Designing a nanobody against antibiotic biosynthesis monooxygenase

The target is antibiotic biosynthesis monooxygenase from Gammaproteobacteria: MAIGIIARLKIKEGMNEEFEGIFLKLQAAVAEKEPGNNFYALHKSADDPQTYVVLEQYSDEDALKAHGGSDHFRSLGREMGKCMDGGPQLEQMQAV

The starting nanobody, numbered sequentially along its chain: EVQLVESGGGLVQAGDSLRLSCTASGRIISVLDTAWFRQAPGKEREFVSVISNDGGSTDYADSVRGRFSISADSAKNTVYLQMNSLKPEDTAVYYCAVTWVDSEGSDYDDWQISHWGQGTQVTVSS

This is the structural model for those sequences.
């Protein structure tokens, strides 16, 4: 059963370009190394330039766990974390 | 939206036990770890314990290892922290938190924590 994730992120003022650059590296690594990821896409809020949403989908719970535990996610996530204003707001849902 | 509510705090004597509960309302992300942190007045918040979402992996800060035990009841969306042999230095506000990636030990960055509870006071008198 596929699993959808919405991750809403707030980015520190002045760090948008750096964050987007790091995310592109992470997105490429996910596409290369995570066969269980169906999509992993960054969107910028139309209303708030410091708000982004990542839309994600994984084929199952093992794929989602593999994402969270991966070396590429932990490494690039630490770089992204320096750009973030706090942790993400997350919502998990089940694909229909 | 996920909301975490801690309960079970109180005033106890050194050597006593308490059991804290952290109950999640709303949709729980099945791969999140649940952790306990504590903050004494004027100090930084510090890691206490963590349990994986499947209950199979736990870890503890050295200061509480052997005295505290973390467990989960997934049917109730509740994580427990059993605190035995309490000491005055355990006095703090205890917070539960959920992480959205696997973590081991006390190596948590802010970005790994997606939700914090409001906290419950534990006071241990000598």
């Amino acid at each position: 059963m596929a699993i959808g994730i919405i991750a809403r992120l707030k980015i520190k003022e002045g760090m948008n370009e750096e964050f987007e650059g790091i995310f592109l590296k992470l997105q490429a690594a996910v596409a290369e190394k995570e066969p269980g990821n169906n999509f992993y896409a960054l969107h910028k809020s139309a209303d708030d330039p410091q708000t982004y949403v990542v839309l994600e989908q994984y084929s199952d719970e093992d794929a989602l766990k593999a994402h969270g535990g991966s070396d590429h996610f932990r490494s690039l996530g630490r770089e992204m974390g320096k750009c973030m204003d706090g942790g993400p707001q997350l919502e998990q849902m089940q694909a229909v | 939206e996920v909301q975490l509510v801690e309960s079970g705090g109180g005033l106890v004597q050194a050597g006593d036990s308490l059991r804290l509960s952290c109950t999640a309302s709303g949709r729980i992300i099945s791969v999140l770890d649940t952790a306990w942190f504590r903050q004494a007045p004027g100090k930084e918040r510090e890691f206490v314990s963590v349990i994986s979402n499947d209950g199979g992996s736990t870890d503890y800060a050295d200061s509480v290892r052997g005295r505290f035990s973390i467990s989960a009841d997934s049917a109730k969306n509740t994580v427990y922290l059993q605190m035995n042999s309490l000491k005055p230095e355990d006095t703090a506000v205890y917070y539960c938190a959920v992480t959205w990636v696997d973590s081991e030990g006390s190596d948590y960055d802010d970005w790994q924590i997606s939700h914090w509870g409001q906290g419950t006071q534990v006071t241990v008198s000598s």

All structures here are computed, and each verdict on binding is a prediction from a modelled interface, not a measurement.

Is predicted binding preserved, improved or reduced following S114->G in the binder's CDR3? Reduced. S114 rests against target P88 and L90, and with glycine there the binder cannot be placed reliably. Glycine removes the side chain and loosens the backbone, either of which could unsettle this end of the loop. The starting sequence remains the working design.

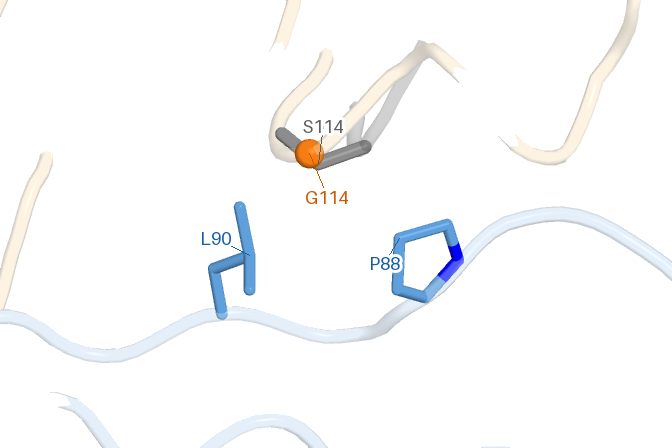
S114->G beside target P88 and L90, with the old side chain gray, the new one orange and target residues blue. Here and below, any dashes link polar atoms that lie close in one sampled model; only those that persist from model to model count as bonds in the text.

Does N53->F in CDR2 compromise predicted binding relative to the working design? No, it is an improvement. N53 has no lasting contact with the target, whereas F53 lies against target K65. Lysine carries its charge at the end of a hydrocarbon stem, which probably gives the ring a surface to cover. F53 is carried forward.

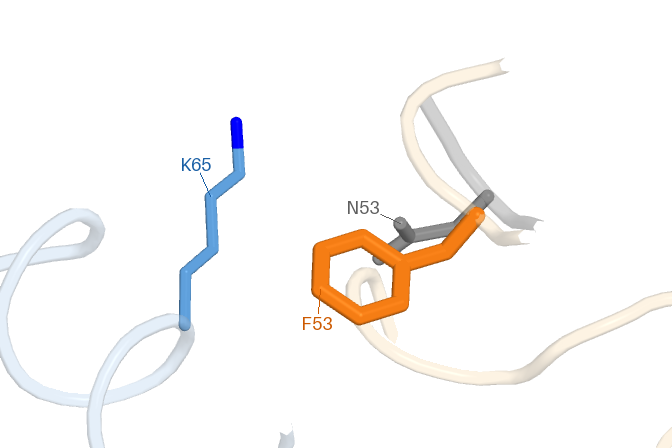
N53->F near target K65, with the old binder laid onto the new pose.

Suppose I28->P and I29->Y are both present in CDR1. Is the nanobody expected to be a poorer binder? No, about as good as before. Position 28 only grazes target Q92 either way. I29 lies along target strand residues L90, E91 and Q92, while Y29 meets I5, L64 and L90. Binder S30 also loses its hydrogen bond to target E61. The new packing may offset the losses, and neither replacement is kept.

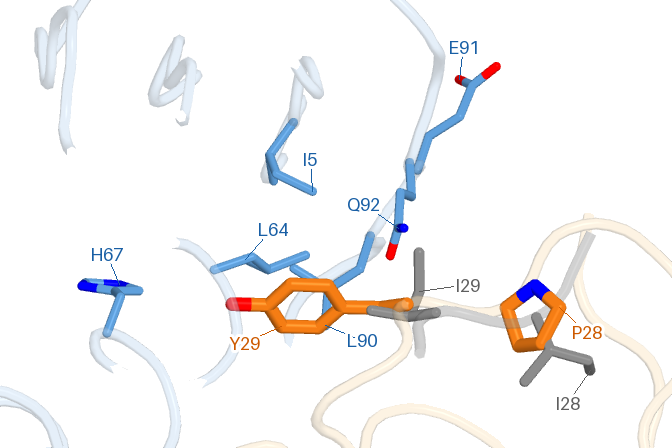
I28->P and I29->Y with target I5, L64, H67, L90, E91 and Q92.

What happens to predicted binding following F53->N in CDR2 and V101->G in CDR3? It is reduced. The pair removes the ring on target K65 and the valine side chain on target R74, and no dependable pose remains. Asparagine has already fared worse than phenylalanine at 53, and glycine may add to the cost by making CDR3 more flexible. The working design keeps F53 and V101.

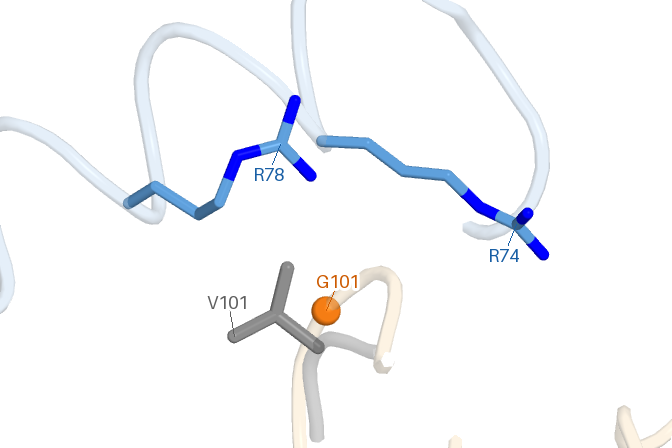
V101->G beside target R74 and R78.

Does I29->R in CDR1 compromise modelled binding? Yes, it does. Isoleucine covers target L90, E91 and Q92, but arginine finds no stable partner, and the hydrogen bond from binder S30 to target E61 disappears. That bond is also lost in the tolerated tyrosine variant, so the missing nonpolar packing is the likelier cause. I29 stays.

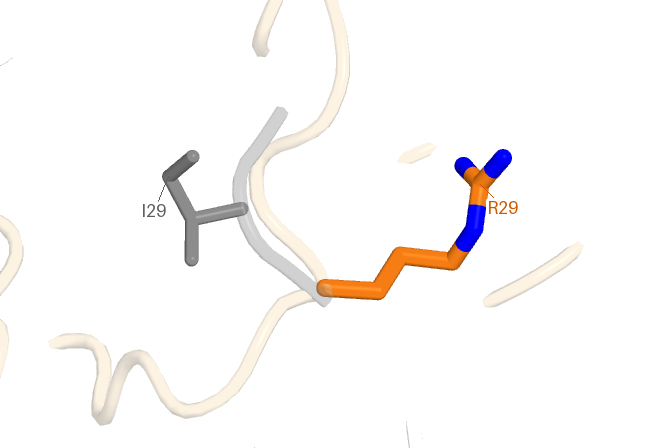
I29->R, with the old binder laid onto the new pose and no target residue near enough to draw.

Suppose CDR3 carries D110->Y. Does the prediction make this a poorer binder? No, about an equal one. D110 only brushes target G86 and G87, while tyrosine leans on target K82 and the pose shifts. Binder W100 trades target G77 and M84 for L90, binder V101 gains target F73 and G77, and binder W111 leaves target R78. The contacts seem to be rearranged without net gain, and D110 is retained.

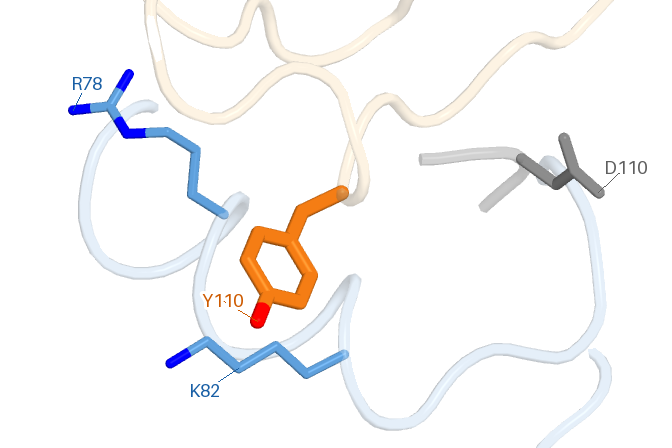
D110->Y near target R78 and K82, with the old binder laid onto the new pose.

Is computed binding preserved, improved or reduced following V31->D in CDR1? Reduced. V31 sits against L64 and K65 on a target helix, and the aspartate variant has no reliable placement. A nearby lysine might seem to invite an acid, but valine probably uses the nonpolar parts of these residues, where burying a charge is costly. V31 stays.

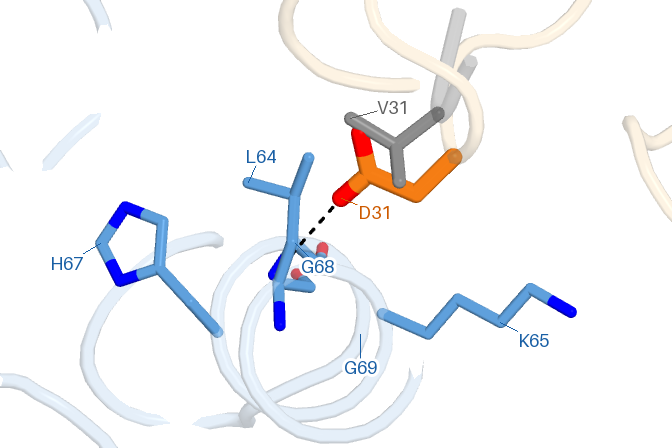
V31->D with target L64, K65, H67, G68 and G69.

Do V101->F and D102->L in CDR3 compromise predicted binding? No, the pair matches the working design. Position 101 moves its packing from target R74 to F73 and G77. Leucine at 102 gives up the aspartate's salt bridges to target R74 and R78, although the backbone hydrogen bond to R78 survives. Aromatic packing may compensate for the lost charge pairing, but the two effects cannot be separated. Neither replacement is adopted.

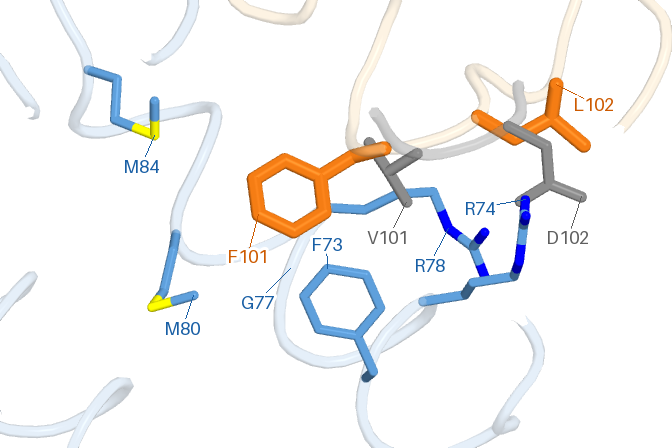
V101->F and D102->L with target F73, R74, G77, R78, M80 and M84.

Suppose S52->R is made in CDR2. Is the result a poorer binder in the model? No, a better one. Serine makes no consistent contact, while arginine reaches far enough to hydrogen bond with the backbone of target G69 and lie against target R74. This brings two positive charges close, but the added contacts apparently outweigh the repulsion. R52 joins the working design.

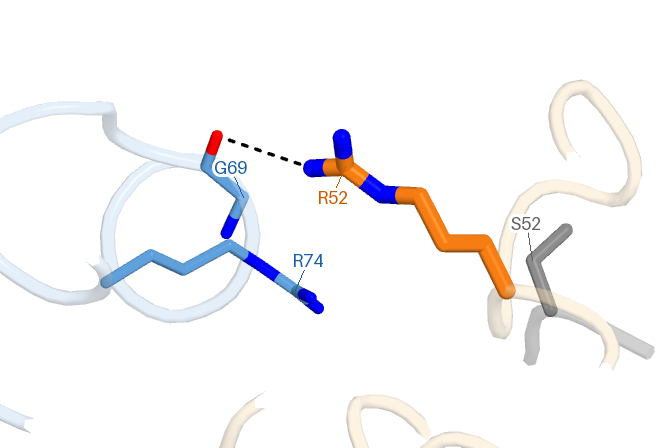
S52->R beside target G69 and R74.

How does predicted binding fare following S30->Q in CDR1 and S114->G in CDR3? It is greatly reduced. S30 hydrogen bonds to target E61 and S114 touches target P88, and with both replaced no trustworthy pose emerges. Glycine at 114 is unfavorable alone in the first step. The longer glutamine may also fit poorly beside E61, though its share is unknown. Both serines remain.

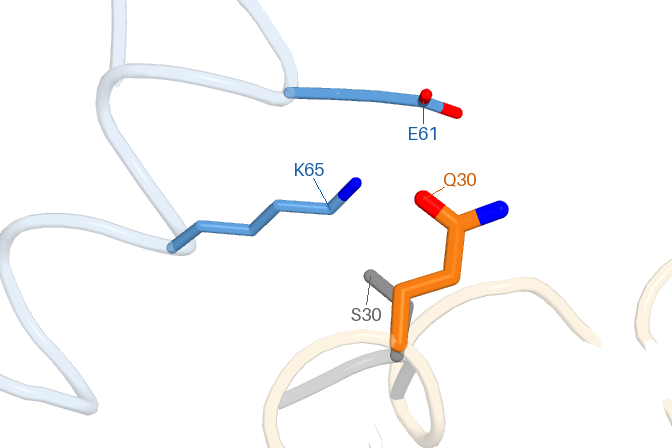
S30->Q beside target E61 and K65.

Does I113->W in CDR3 compromise computed binding? Yes, severely. I113 makes only glancing contact with target G87 and P88, yet the tryptophan variant cannot be positioned with confidence. Such light contacts do not explain so large a loss, though the bulky ring might disturb the loop's own shape. I113 stays.

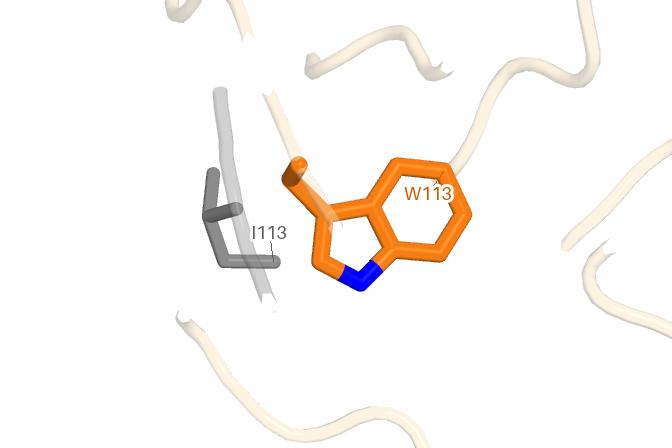
I113->W, with no target residue near enough to draw.

Suppose F53->W in CDR2 comes with I113->T in CDR3. Is a poorer binder predicted? Yes, a poorer one. In the working design F53 now spans target K65, G68 and G69, and tryptophan misses G68. Threonine at 113 still skims target G87 but no longer P88, while binder H115 gains contact with target L90. Either a less snug ring or a more polar residue at 113 could be responsible. Both are dropped.

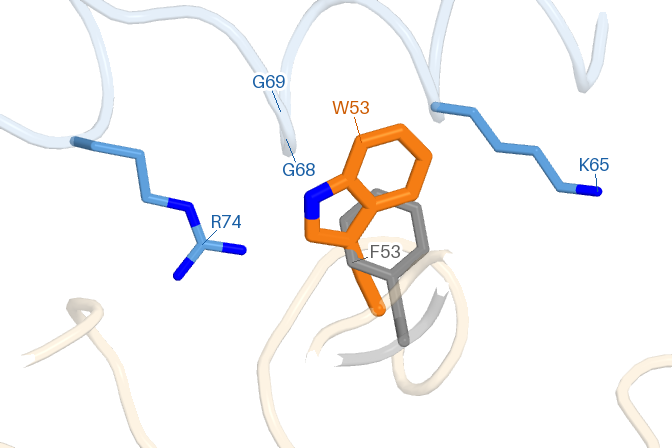
F53->W with target K65, G68, G69 and R74.

Is modelled binding preserved, improved or reduced following I29->K in CDR1? Reduced. Isoleucine rests on target L90, and lysine holds no steady contact. Together with the arginine and tyrosine variants, this suggests that position 29 accepts different shapes if they cover L90, whereas a flexible, positively charged side chain prefers water. I29 is retained.

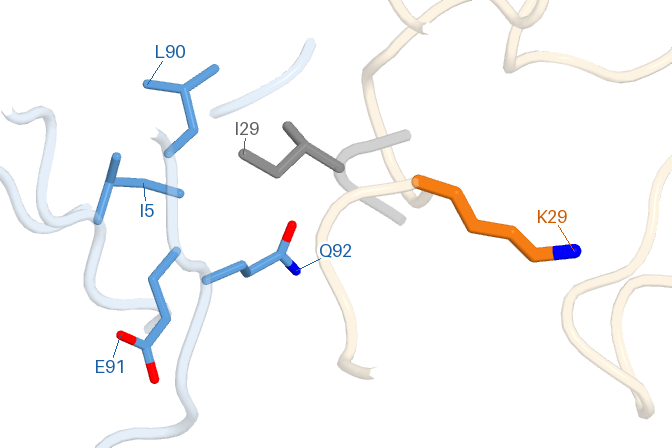
I29->K with target I5, L90, E91 and Q92.

Do D33->N in CDR1 and R52->K in CDR2 compromise predicted binding? Yes, they do. D33 forms a salt bridge with target R74, and R52 lies against that arginine while hydrogen bonding to the backbone of target G69. Neither new residue keeps a lasting contact, and binder D102 loses its salt bridge to target R78. Asparagine lacks the charge and lysine lacks arginine's flat, hydrogen-bonding head, so either could matter. The working design is unchanged.

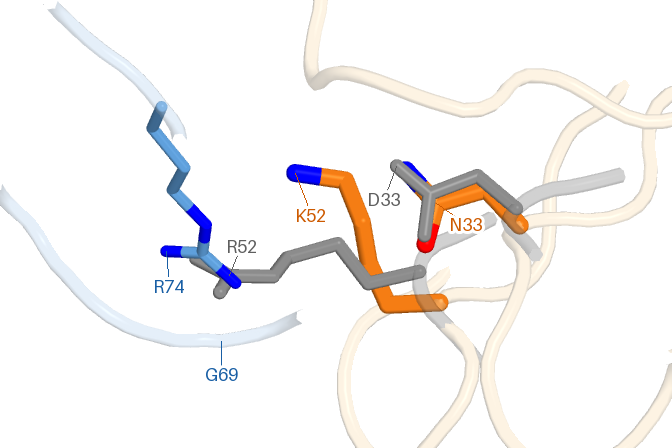
D33->N and R52->K beside target G69 and R74.

Suppose CDR3 carries T99->V and V101->M. Is the nanobody expected to bind more poorly? No, it is predicted to bind better. Methionine keeps the valine's contacts with target R74 and R78 and adds F73 and G77. Position 99 has no settled target contact before or after. Binder D33 loses its salt bridge to target R74 and binder F53 leaves target G69, but the charge of binder R52 no longer crowds R74. Wider packing may help, as may an indirect effect of V99 on the loop. Both replacements are carried forward.

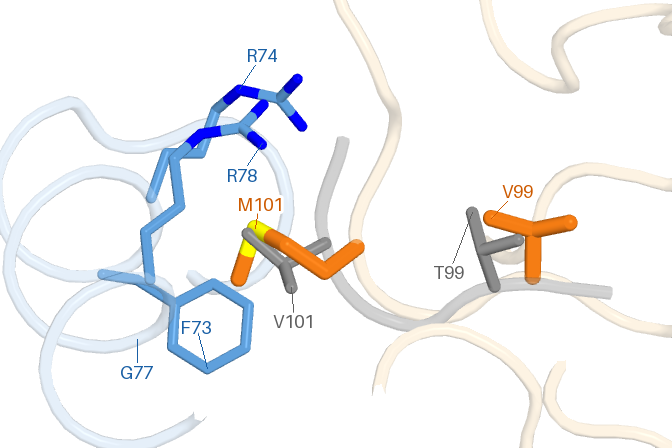
T99->V and V101->M with target F73, R74, G77 and R78.

Is predicted binding preserved, improved or reduced following F53->L in CDR2 and S103->T in CDR3? Preserved. Leucine meets target K65 as phenylalanine does, and position 103 only grazes target R78 either way. This suggests that a nonpolar side chain can serve at 53 without being aromatic. The working design keeps F53 and S103.

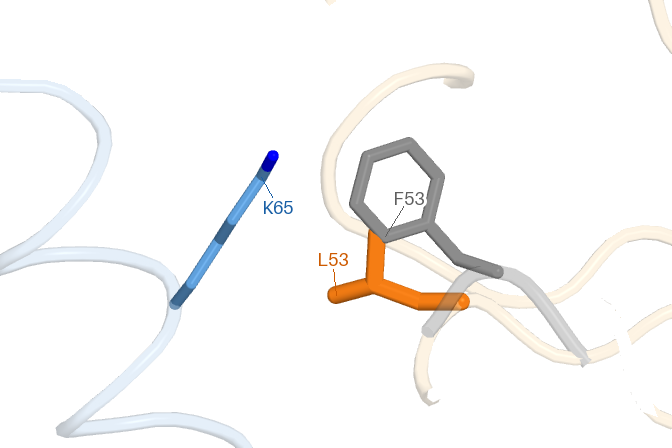
F53->L beside target K65.

Do M101->V and S114->T in CDR3 compromise computed binding? No, they are a large improvement. Valine holds target F73, R74 and R78 but gives up G77, and threonine keeps target P88 but not L90. Binder I29 gains target E91, and binder D33 recovers its salt bridge to target R74, whose charge again lies near binder R52. Binder D110 loses a backbone hydrogen bond with target G87. These mixed changes do not readily explain the size of the gain. Both new side chains branch near the backbone and may steady CDR3, but neither can be credited alone. Both are kept.

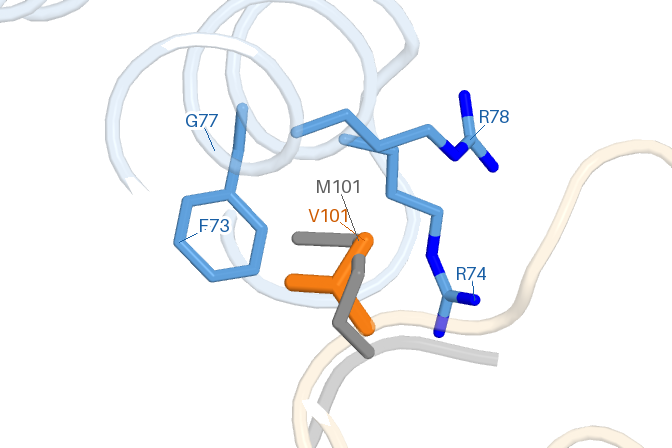
M101->V with target F73, R74, G77 and R78.

The best design overall carries S52->R, N53->F, T99->V and S114->T. It has a confidently modelled interface and is predicted to bind far better than the start: EVQLVESGGGLVQAGDSLRLSCTASGRIISVLDTAWFRQAPGKEREFVSVIRFDGGSTDYADSVRGRFSISADSAKNTVYLQMNSLKPEDTAVYYCAVVWVDSEGSDYDDWQITHWGQGTQVTVSS

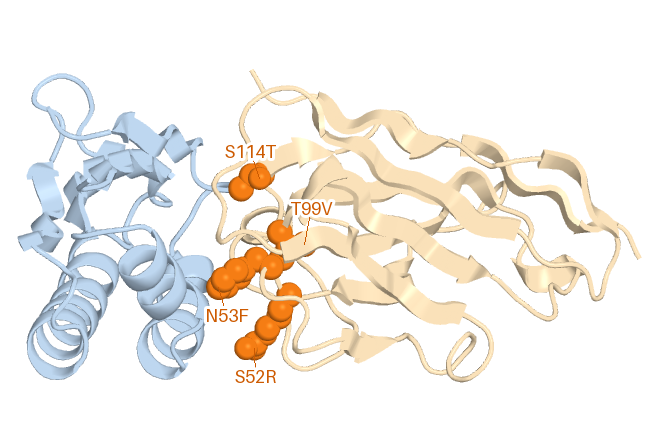
The final complex, with the target pale blue, the binder pale orange and side chains that differ from the start as orange spheres.

The predictions favor a binder that covers the target's nonpolar surfaces and sets acids beside its arginines. In CDR1, this means an uncharged, largely hydrophobic residue at 29 joining L32 on target L90, and valine at 31 against target L64 and K65. In CDR2, they favor phenylalanine at 53 over target K65, with leucine apparently acceptable, and arginine at 52 against target R74 despite the like charge.

Along the target helix bearing F73, R74 and R78, binder W100, V101 and W111 supply the packing, while binder D33, D102 and E104 supply salt bridges. The two tryptophans and E104 are never replaced, so their roles rest on modelled contacts alone, and D102 can give way to leucine alongside F101. Position 101 accommodates several hydrophobic side chains, and the most favored combination is V99, V101 and T114, with the threonine on target P88.

The predictions argue against a positive charge at binder position 29, aspartate at 31, tryptophan at 113 and glycine at 114. They also disfavor N33 with K52, W53 with T113, and N53 with G101, though those verdicts apply to the pairs.